# Tuning a nanobody against a GIY-YIG nuclease

A tryptophan, the largest of the amino acids, presents its ring from a helix of the target, a GIY-YIG nuclease from Xanthomonadales. Around it lie other hydrophobic side chains, an aspartate and a proline-containing loop. The binder is a nanobody (VHH). All structures and outcomes here are computed predictions, with no experiment behind them.

Target sequence: MERQPCVYLLASARNGTIYVGVTSDLVTRIWQHREHVAGGFSARHDVTRLVWYEQHDAMESAIQREKRIKKWNREWKLRLIDSSNPSWRDLWPEIIGAVPTANVHGSPPSRG

Starting nanobody: EVQLVESGGGLVQAGGSLRLSCVASGITVSKARIAWYRQPPGNERDWVATIYKGYTYYADSVKGRFTVSRDNAKNTLYLQMNSLEPEDTATYYCWDVRNRIWGQGTLVTVSS

The two are predicted to dock like this:
Amino acid sequence: MERQPCVYLLASARNGTIYVGVTSDLVTRIWQHREHVAGGFSARHDVTRLVWYEQHDAMESAIQREKRIKKWNREWKLRLIDSSNPSWRDLWPEIIGAVPTANVHGSPPSRG
Amino acid sequence: EVQLVESGGGLVQAGGSLRLSCVASGITVSKARIAWYRQPPGNERDWVATIYKGYTYYADSVKGRFTVSRDNAKNTLYLQMNSLEPEDTATYYCWDVRNRIWGQGTLVTVSS
Repeated sequence: MERQPCVYLLASARNGTIYVGVTSDLVTRIWQHREHVAGGFSARHDVTRLVWYEQHDAMESAIQREKRIKKWNREWKLRLIDSSNPSWRDLWPEIIGAVPTANVHGSPPSRG
Repeated sequence: EVQLVESGGGLVQAGGSLRLSCVASGITVSKARIAWYRQPPGNERDWVATIYKGYTYYADSVKGRFTVSRDNAKNTLYLQMNSLEPEDTATYYCWDVRNRIWGQGTLVTVSS
């Protein structure tokens, strides 16, 4: 249930270097990038800020989406980020639950 | 259907310790992103800690004093709170990040 195929974009900064990736476990993968344990491009260029992601029902569709985005020129990748995250804020707190989203079910009781 | 039930709250003296429990049903705690939050009287809910797989994350205000753990056989999370301060007085909630479900909460009162 908690594992979900995702395509994601990392950035080094606003308008910085962009990395496109795909994973079946977004939290673990972004943690690996942030701790530089993933190695490769993101570690060499300090590209660790999660600026965009998209959840899919299957890895096949996520992989296909990731392949398409990798082929885009830089301007199209920037537009993808700007459309949903114009401030390029780090989305890490959101995916670990450190920033609550609006309740979908249940709410804290008024008394304990 | 997902349900989270907190327990273990009570009155404790400053410097004391308390362990809270969060019993889950409808999800498997070993695979879920679950956060502890707290709501001090008259204030908004604040993030305390998150557990996901083998990783734990803590708010700065509780690092070194609070520990999250789980018992997979009982499908239960724990929040061990040490060196409690009056500022830790709050209703404590579990939050399932993916399903956006809150528990009912358990009140912790820390007396000076």

Numbering runs sequentially along each chain and follows no antibody scheme. Substitutions are always in the binder, and each mutant is built on and compared with the running best, initially the starting nanobody.

## 1. N99E + I101R

Binder Asn99 and Ile101, in CDR3, have no steady contact with the target. The predicted grip of the N99E + I101R variant loosens. The model cannot place it with confidence, and no lost contact at either position explains why.

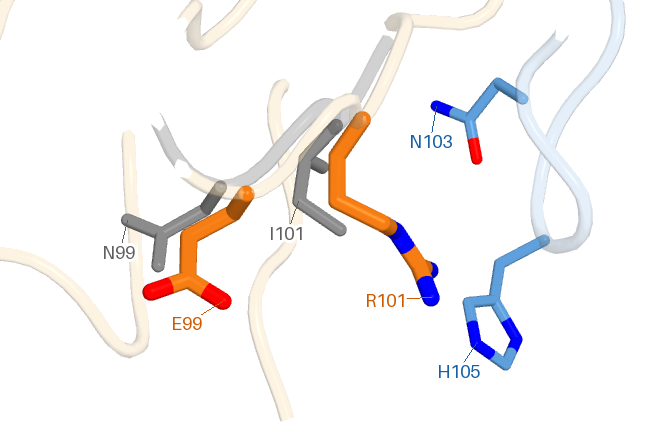
N99E + I101R near target Asn103 and His105, with old side chains in gray, new ones in orange and target residues in blue. Dashes in these pictures mark polar contacts in a single prediction; the text follows the consensus of the predictions, so the two can differ.

## 2. A35L + Y57F

Binder Ala35 in CDR1 grazes target Gly97, while Tyr57 in CDR2 rests on target Trp31, Trp92 and Ile96. According to the structural model, the pair decreases binding. No reliable pose emerges. Leucine may crowd the glycine, or the tyrosine hydroxyl may be missed.

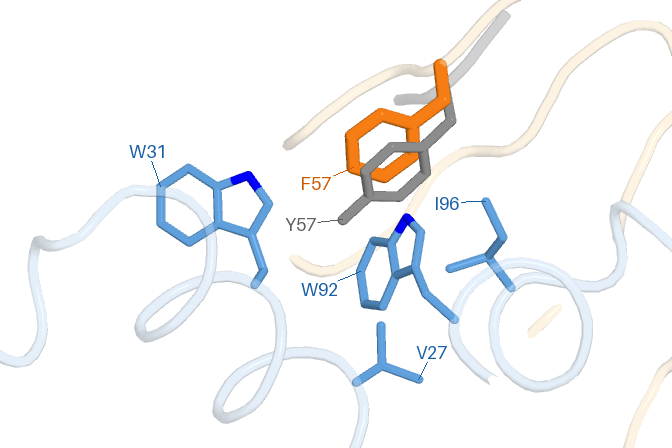
Y57F overlaid on the earlier pose, with target Trp31, Trp92 and Ile96.

## 3. T50I + Y52P

In CDR2, Thr50 packs against target Ile96 and hydrogen-bonds to its backbone. Binder Tyr52 hydrogen-bonds to target Asp25 and lies against it and Val27. Following T50I + Y52P, the complex is predicted to be less stable. Its geometry is uncertain. Both hydroxyls are gone and proline may distort the loop, so either substitution could be responsible.

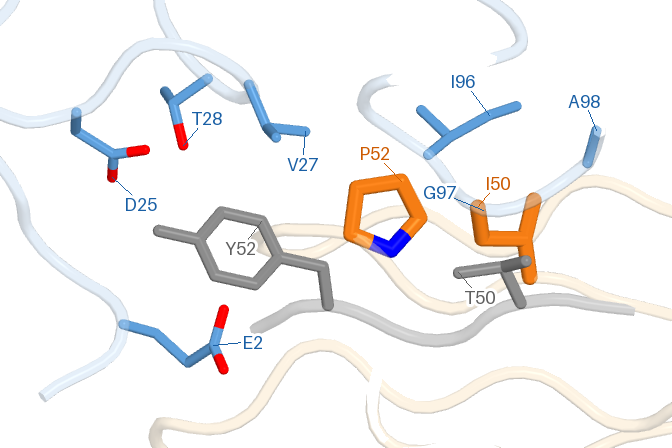
T50I + Y52P overlaid on the earlier pose, with target Asp25, Val27 and Ile96.

## 4. T50W

Binder Thr50, the partner of target Ile96, now changes alone. The modelled grip loosens, and the mutant finds no convincing pose. Tryptophan probably cannot fit where a small side chain reaches the target's backbone.

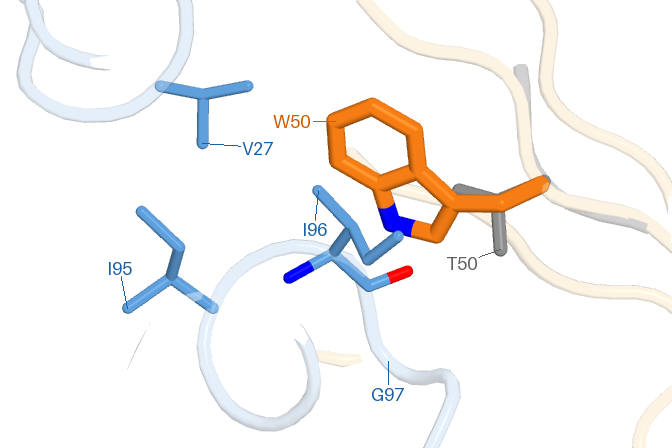
T50W overlaid on the earlier pose, with target Ile95, Ile96 and Gly97.

## 5. Y52H + R100I

Binder Tyr52 touches target Asp25 and Val27, and Arg100 in CDR3 hydrogen-bonds to target Thr101. According to the model, these substitutions decrease binding. The binder's placement becomes doubtful. The shorter histidine may fail to reach Asp25, though the effect of losing the arginine cannot be separated out.

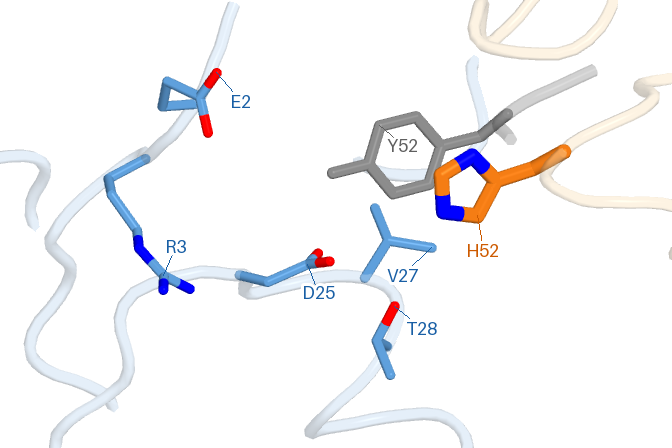
Y52H beside target Asp25, Val27 and Thr28.

## 6. Y55L

Binder Tyr55 in CDR2 leans on target Trp31. Following Y55L, the computed complex is more stable. Leucine keeps that contact, while framework Arg45 loses its touch on target Pro108. A compact aliphatic group may sit more comfortably on the tryptophan ring, although the contacts alone do not explain the gain. This mutant becomes the running best.

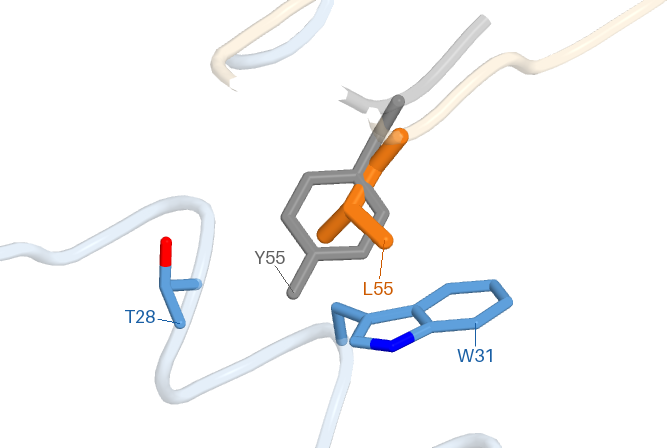
Y55L beside target Thr28 and Trp31.

## 7. Y57R

Binder Tyr57 covers the patch formed by target Trp31, Trp92 and Ile96. The Y57R variant's predicted grip loosens sharply. No dependable pose remains, plausibly because a flexible, charged chain is a poor replacement for a ring on this hydrophobic surface.

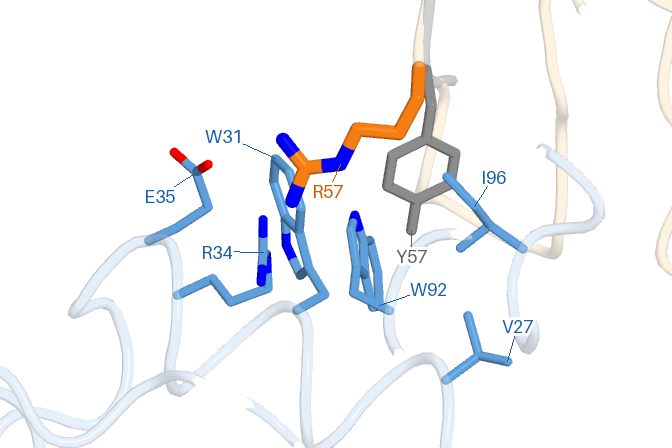
Y57R overlaid on the earlier pose, with target Trp31, Glu35, Trp92 and Ile96.

## 8. V97L

Binder Val97 in CDR3 packs against target Gly97. According to the model, V97L greatly decreases binding, leaving the arrangement unresolved. Packing on glycine means packing on backbone, so there may be no room for leucine's extra reach.

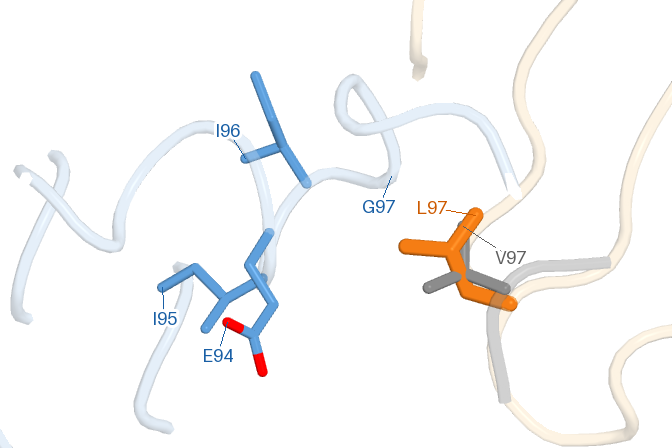
V97L overlaid on the earlier pose, with target Ile95, Ile96 and Gly97.

## 9. Y57H

Histidine replaces binder Tyr57, which lies on target Trp31, Trp92 and Ile96. Following Y57H, the complex is predicted to be about equally stable. The smaller ring reaches all three residues, suggesting that a flat aromatic face matters more than the hydroxyl. The running best keeps tyrosine.

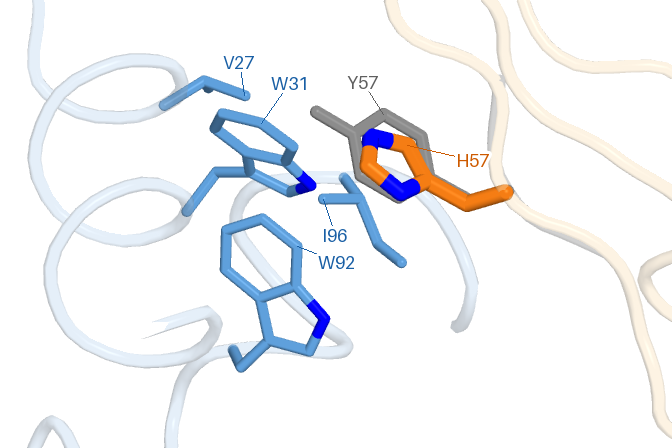
Y57H among target Val27, Trp31, Trp92 and Ile96.

## 10. Y52W

Binder Tyr52 both packs on target Asp25 and Val27 and hydrogen-bonds to the aspartate. The modelled grip of the Y52W variant loosens greatly, and its pose cannot be trusted. Tryptophan is wider and carries its hydrogen-bond donor elsewhere, so it probably cannot do both jobs.

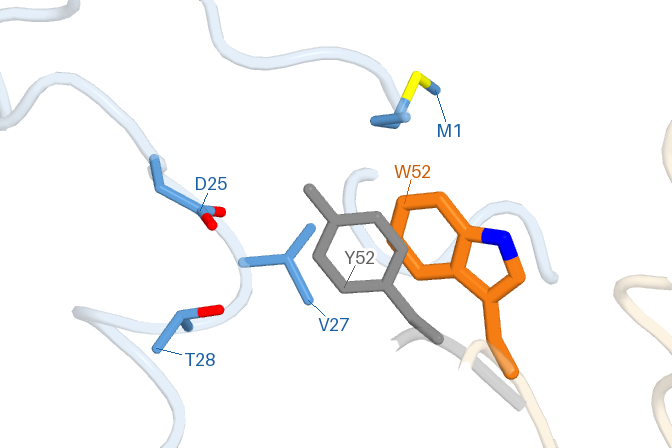
Y52W beside target Asp25, Val27 and Thr28.

## 11. R33V + R100D

Binder Arg33 in CDR1 packs on target Val27 and hydrogen-bonds to the backbone of Ile95. Binder Arg100 has no steady contact in the running best. According to the structural model, R33V + R100D increases binding.

Val33 settles against target Ile96, and Asp100 only brushes target His105. Elsewhere, binder Trp95 gains contact with target Gly97, while binder Trp47 loses contact with Ile96. A small nonpolar residue may suit this hydrophobic spot better than arginine, but neither substitution is tested alone. Both join Y55L in the running best.

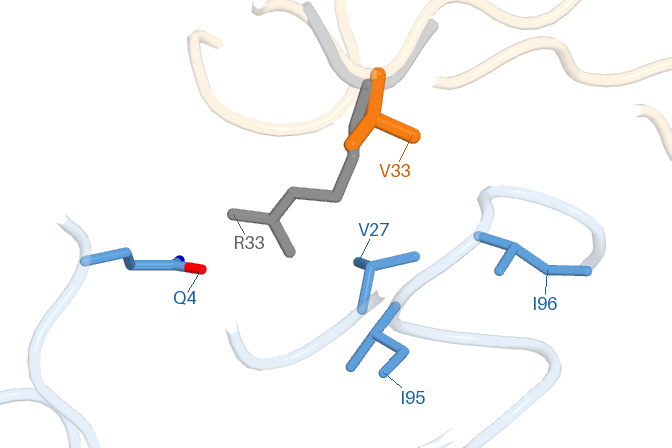
R33V near target Val27, Ile95 and Ile96.

## 12. V33I

Binder Val33, resting on target Ile96, grows by one carbon. Following V33I, the computed complex is much less stable. Isoleucine touches target Trp31 and Trp92 as well as Ile96, but the nanobody adopts a different pose. The extra bulk may upset the original fit, so a residue with more neighbors need not make a better interface.

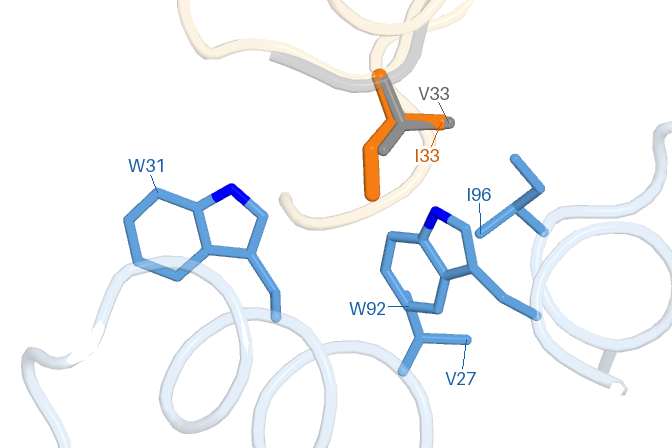
V33I with target Trp31, Trp92 and Ile96, the old binder overlaid on the new pose.

## 13. Y52V + Y57K

Binder Tyr52 engages target Asp25 and Val27, and Tyr57 spans target Trp31, Trp92 and Ile96. The double mutant's predicted grip loosens markedly. Val52 retains only Val27 and Lys57 only Trp31, while binder Val33 picks up Val27. The lost hydrogen bond and the reduced hydrophobic cover probably both contribute.

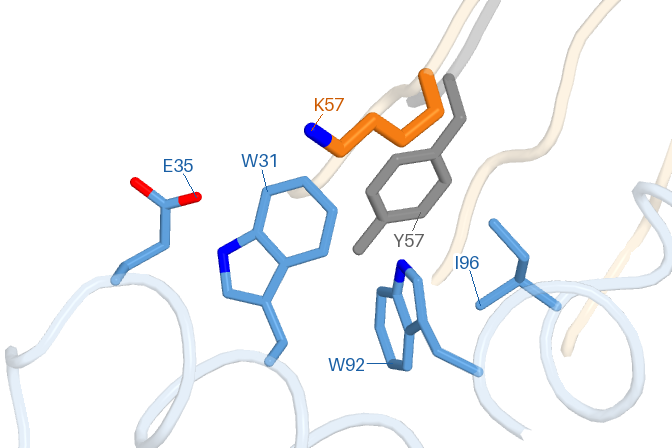
Y57K near target Trp31, Glu35, Trp92 and Ile96.

## 14. A35Q

Binder Ala35 makes only glancing contact with target Gly97. According to the model, A35Q decreases binding substantially, and no clear pose is found. Together with the earlier mutant carrying leucine here, this suggests a space too tight for longer side chains, polar or not.

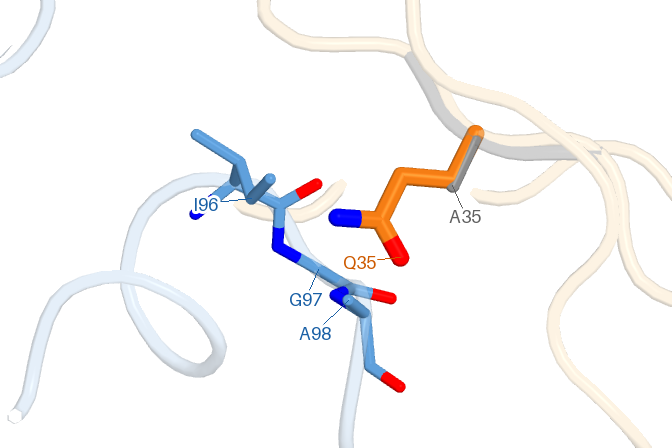
A35Q overlaid on the earlier pose, with target Ile96, Gly97 and Ala98.

## 15. T50I

Binder Thr50, hydrogen-bonded to the backbone of target Ile96, becomes isoleucine, this time without a change at position 52. Following T50I, the complex is predicted to be far less stable. The model settles on no firm placement. Isoleucine keeps threonine's branching but is larger and lacks the hydroxyl, which may leave a buried backbone group unpartnered.

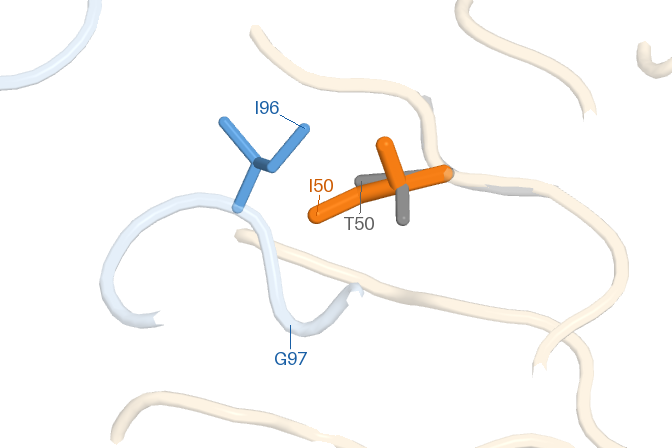
T50I overlaid on the earlier pose, with target Ile96 and Gly97.

## 16. T50F

An aromatic ring replaces binder Thr50 at its contact with target Ile96. The computed grip loosens severely, again without a credible pose. Like isoleucine and tryptophan, phenylalanine adds bulk and removes the hydroxyl, and either change could account for the loss.

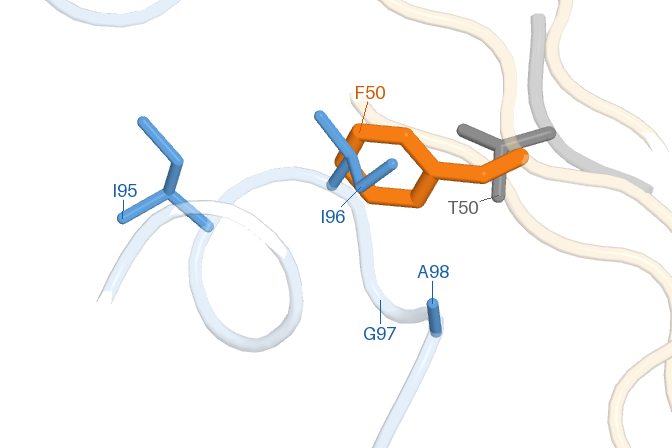
T50F overlaid on the earlier pose, with target Ile96, Gly97 and Ala98.

## 17. Y57W

Binder Tyr57 sits against target Trp31, Trp92 and Ile96. According to the structural model, Y57W greatly increases binding. Tryptophan touches the same three residues, and the pose shifts. Its broad double ring probably covers the patch more fully than tyrosine or histidine can. Y57W is carried into the running best.

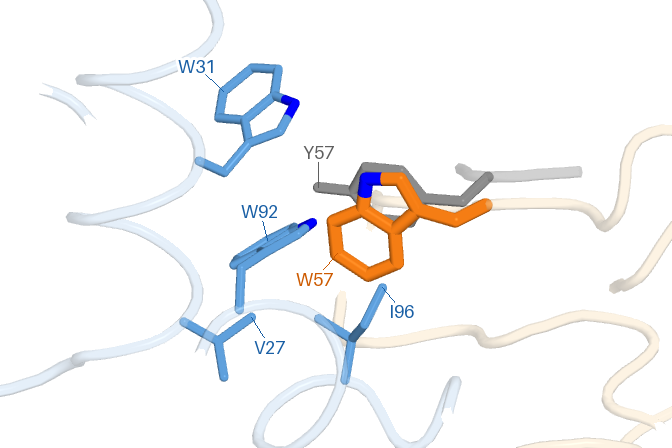
Y57W among target Val27, Trp31, Trp92 and Ile96.

## 18. K31V

In the running best, Lys31 of CDR1 lies against target Glu2 and forms a salt bridge with it. Following K31V, the modelled complex is about equally stable. Valine makes no lasting contact, so the bridge seems to add little, perhaps because water competes for charges near the target's N-terminus. Lysine stays.

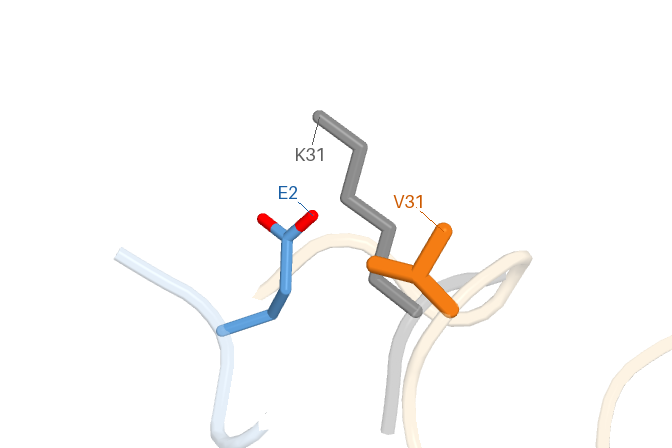
K31V near target Glu2.

## 19. Y52W + L55N

Binder Tyr52 meets target Asp25 and Val27, while Leu55 rests on target Trp31. The predicted grip of this variant loosens drastically, and its pose is undetermined. Y52W alone was already very costly in an earlier background, so little can be concluded about placing polar asparagine against Trp31.

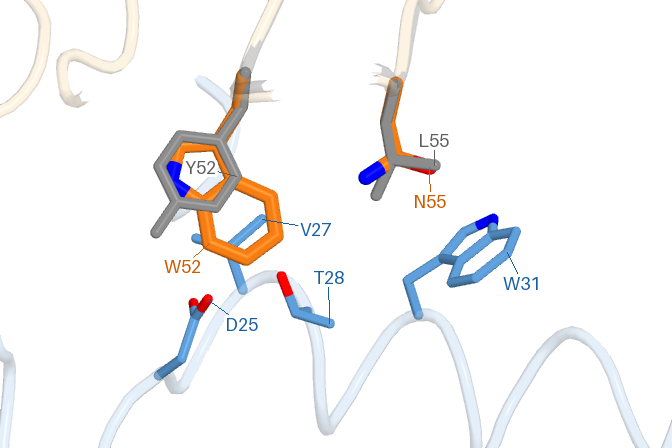
Y52W + L55N overlaid on the earlier pose, with target Asp25, Val27 and Trp31.

## What this target wants from a binder

The best design is mutant 17, carrying R33V + Y55L + Y57W + R100D. It is predicted to bind far better than the starting nanobody, and its interface is modelled with confidence.

Final nanobody: EVQLVESGGGLVQAGGSLRLSCVASGITVSKAVIAWYRQPPGNERDWVATIYKGLTWYADSVKGRFTVSRDNAKNTLYLQMNSLEPEDTATYYCWDVRNDIWGQGTLVTVSS

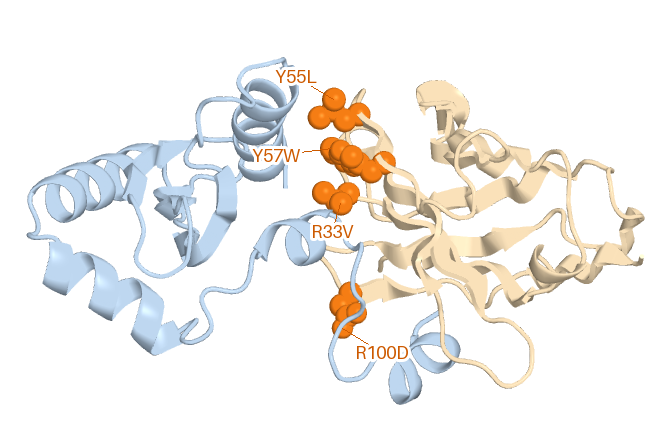
The final complex, with the target in pale blue, the binder in pale orange and the side chains that differ from the start as orange spheres.

The predictions favor broad hydrophobic cover of target Trp31, Trp92 and Ile96. Binder position 57 does best with tryptophan, accepts tyrosine or histidine, and fares poorly in the mutants carrying arginine or lysine. Beside it, leucine at 55 is preferred to tyrosine. Valine at 33 fits against Ile96, although it arrived together with Asp100, and even isoleucine appears too large.

The models also favor keeping two hydrogen-bonding residues of the binder: Thr50 for the backbone of target Ile96, and Tyr52 for target Asp25, which also forms a salt bridge with binder Lys53. Every mutant altering position 50 or 52 is predicted to bind more weakly. The salt bridge from binder Lys31, by contrast, looks dispensable.

Along the target's loop from Gly97 to Thr101, binder Tyr37 hydrogen-bonds to the backbone while Trp47 and Trp95 supply packing, though none of the three was varied. Binder Ala35 and Val97 face the glycine and are best left small. Overall, the predictions favor a large ring on the tryptophan patch, with both hydrogen bonds preserved and no added bulk where the binder meets the target's backbone.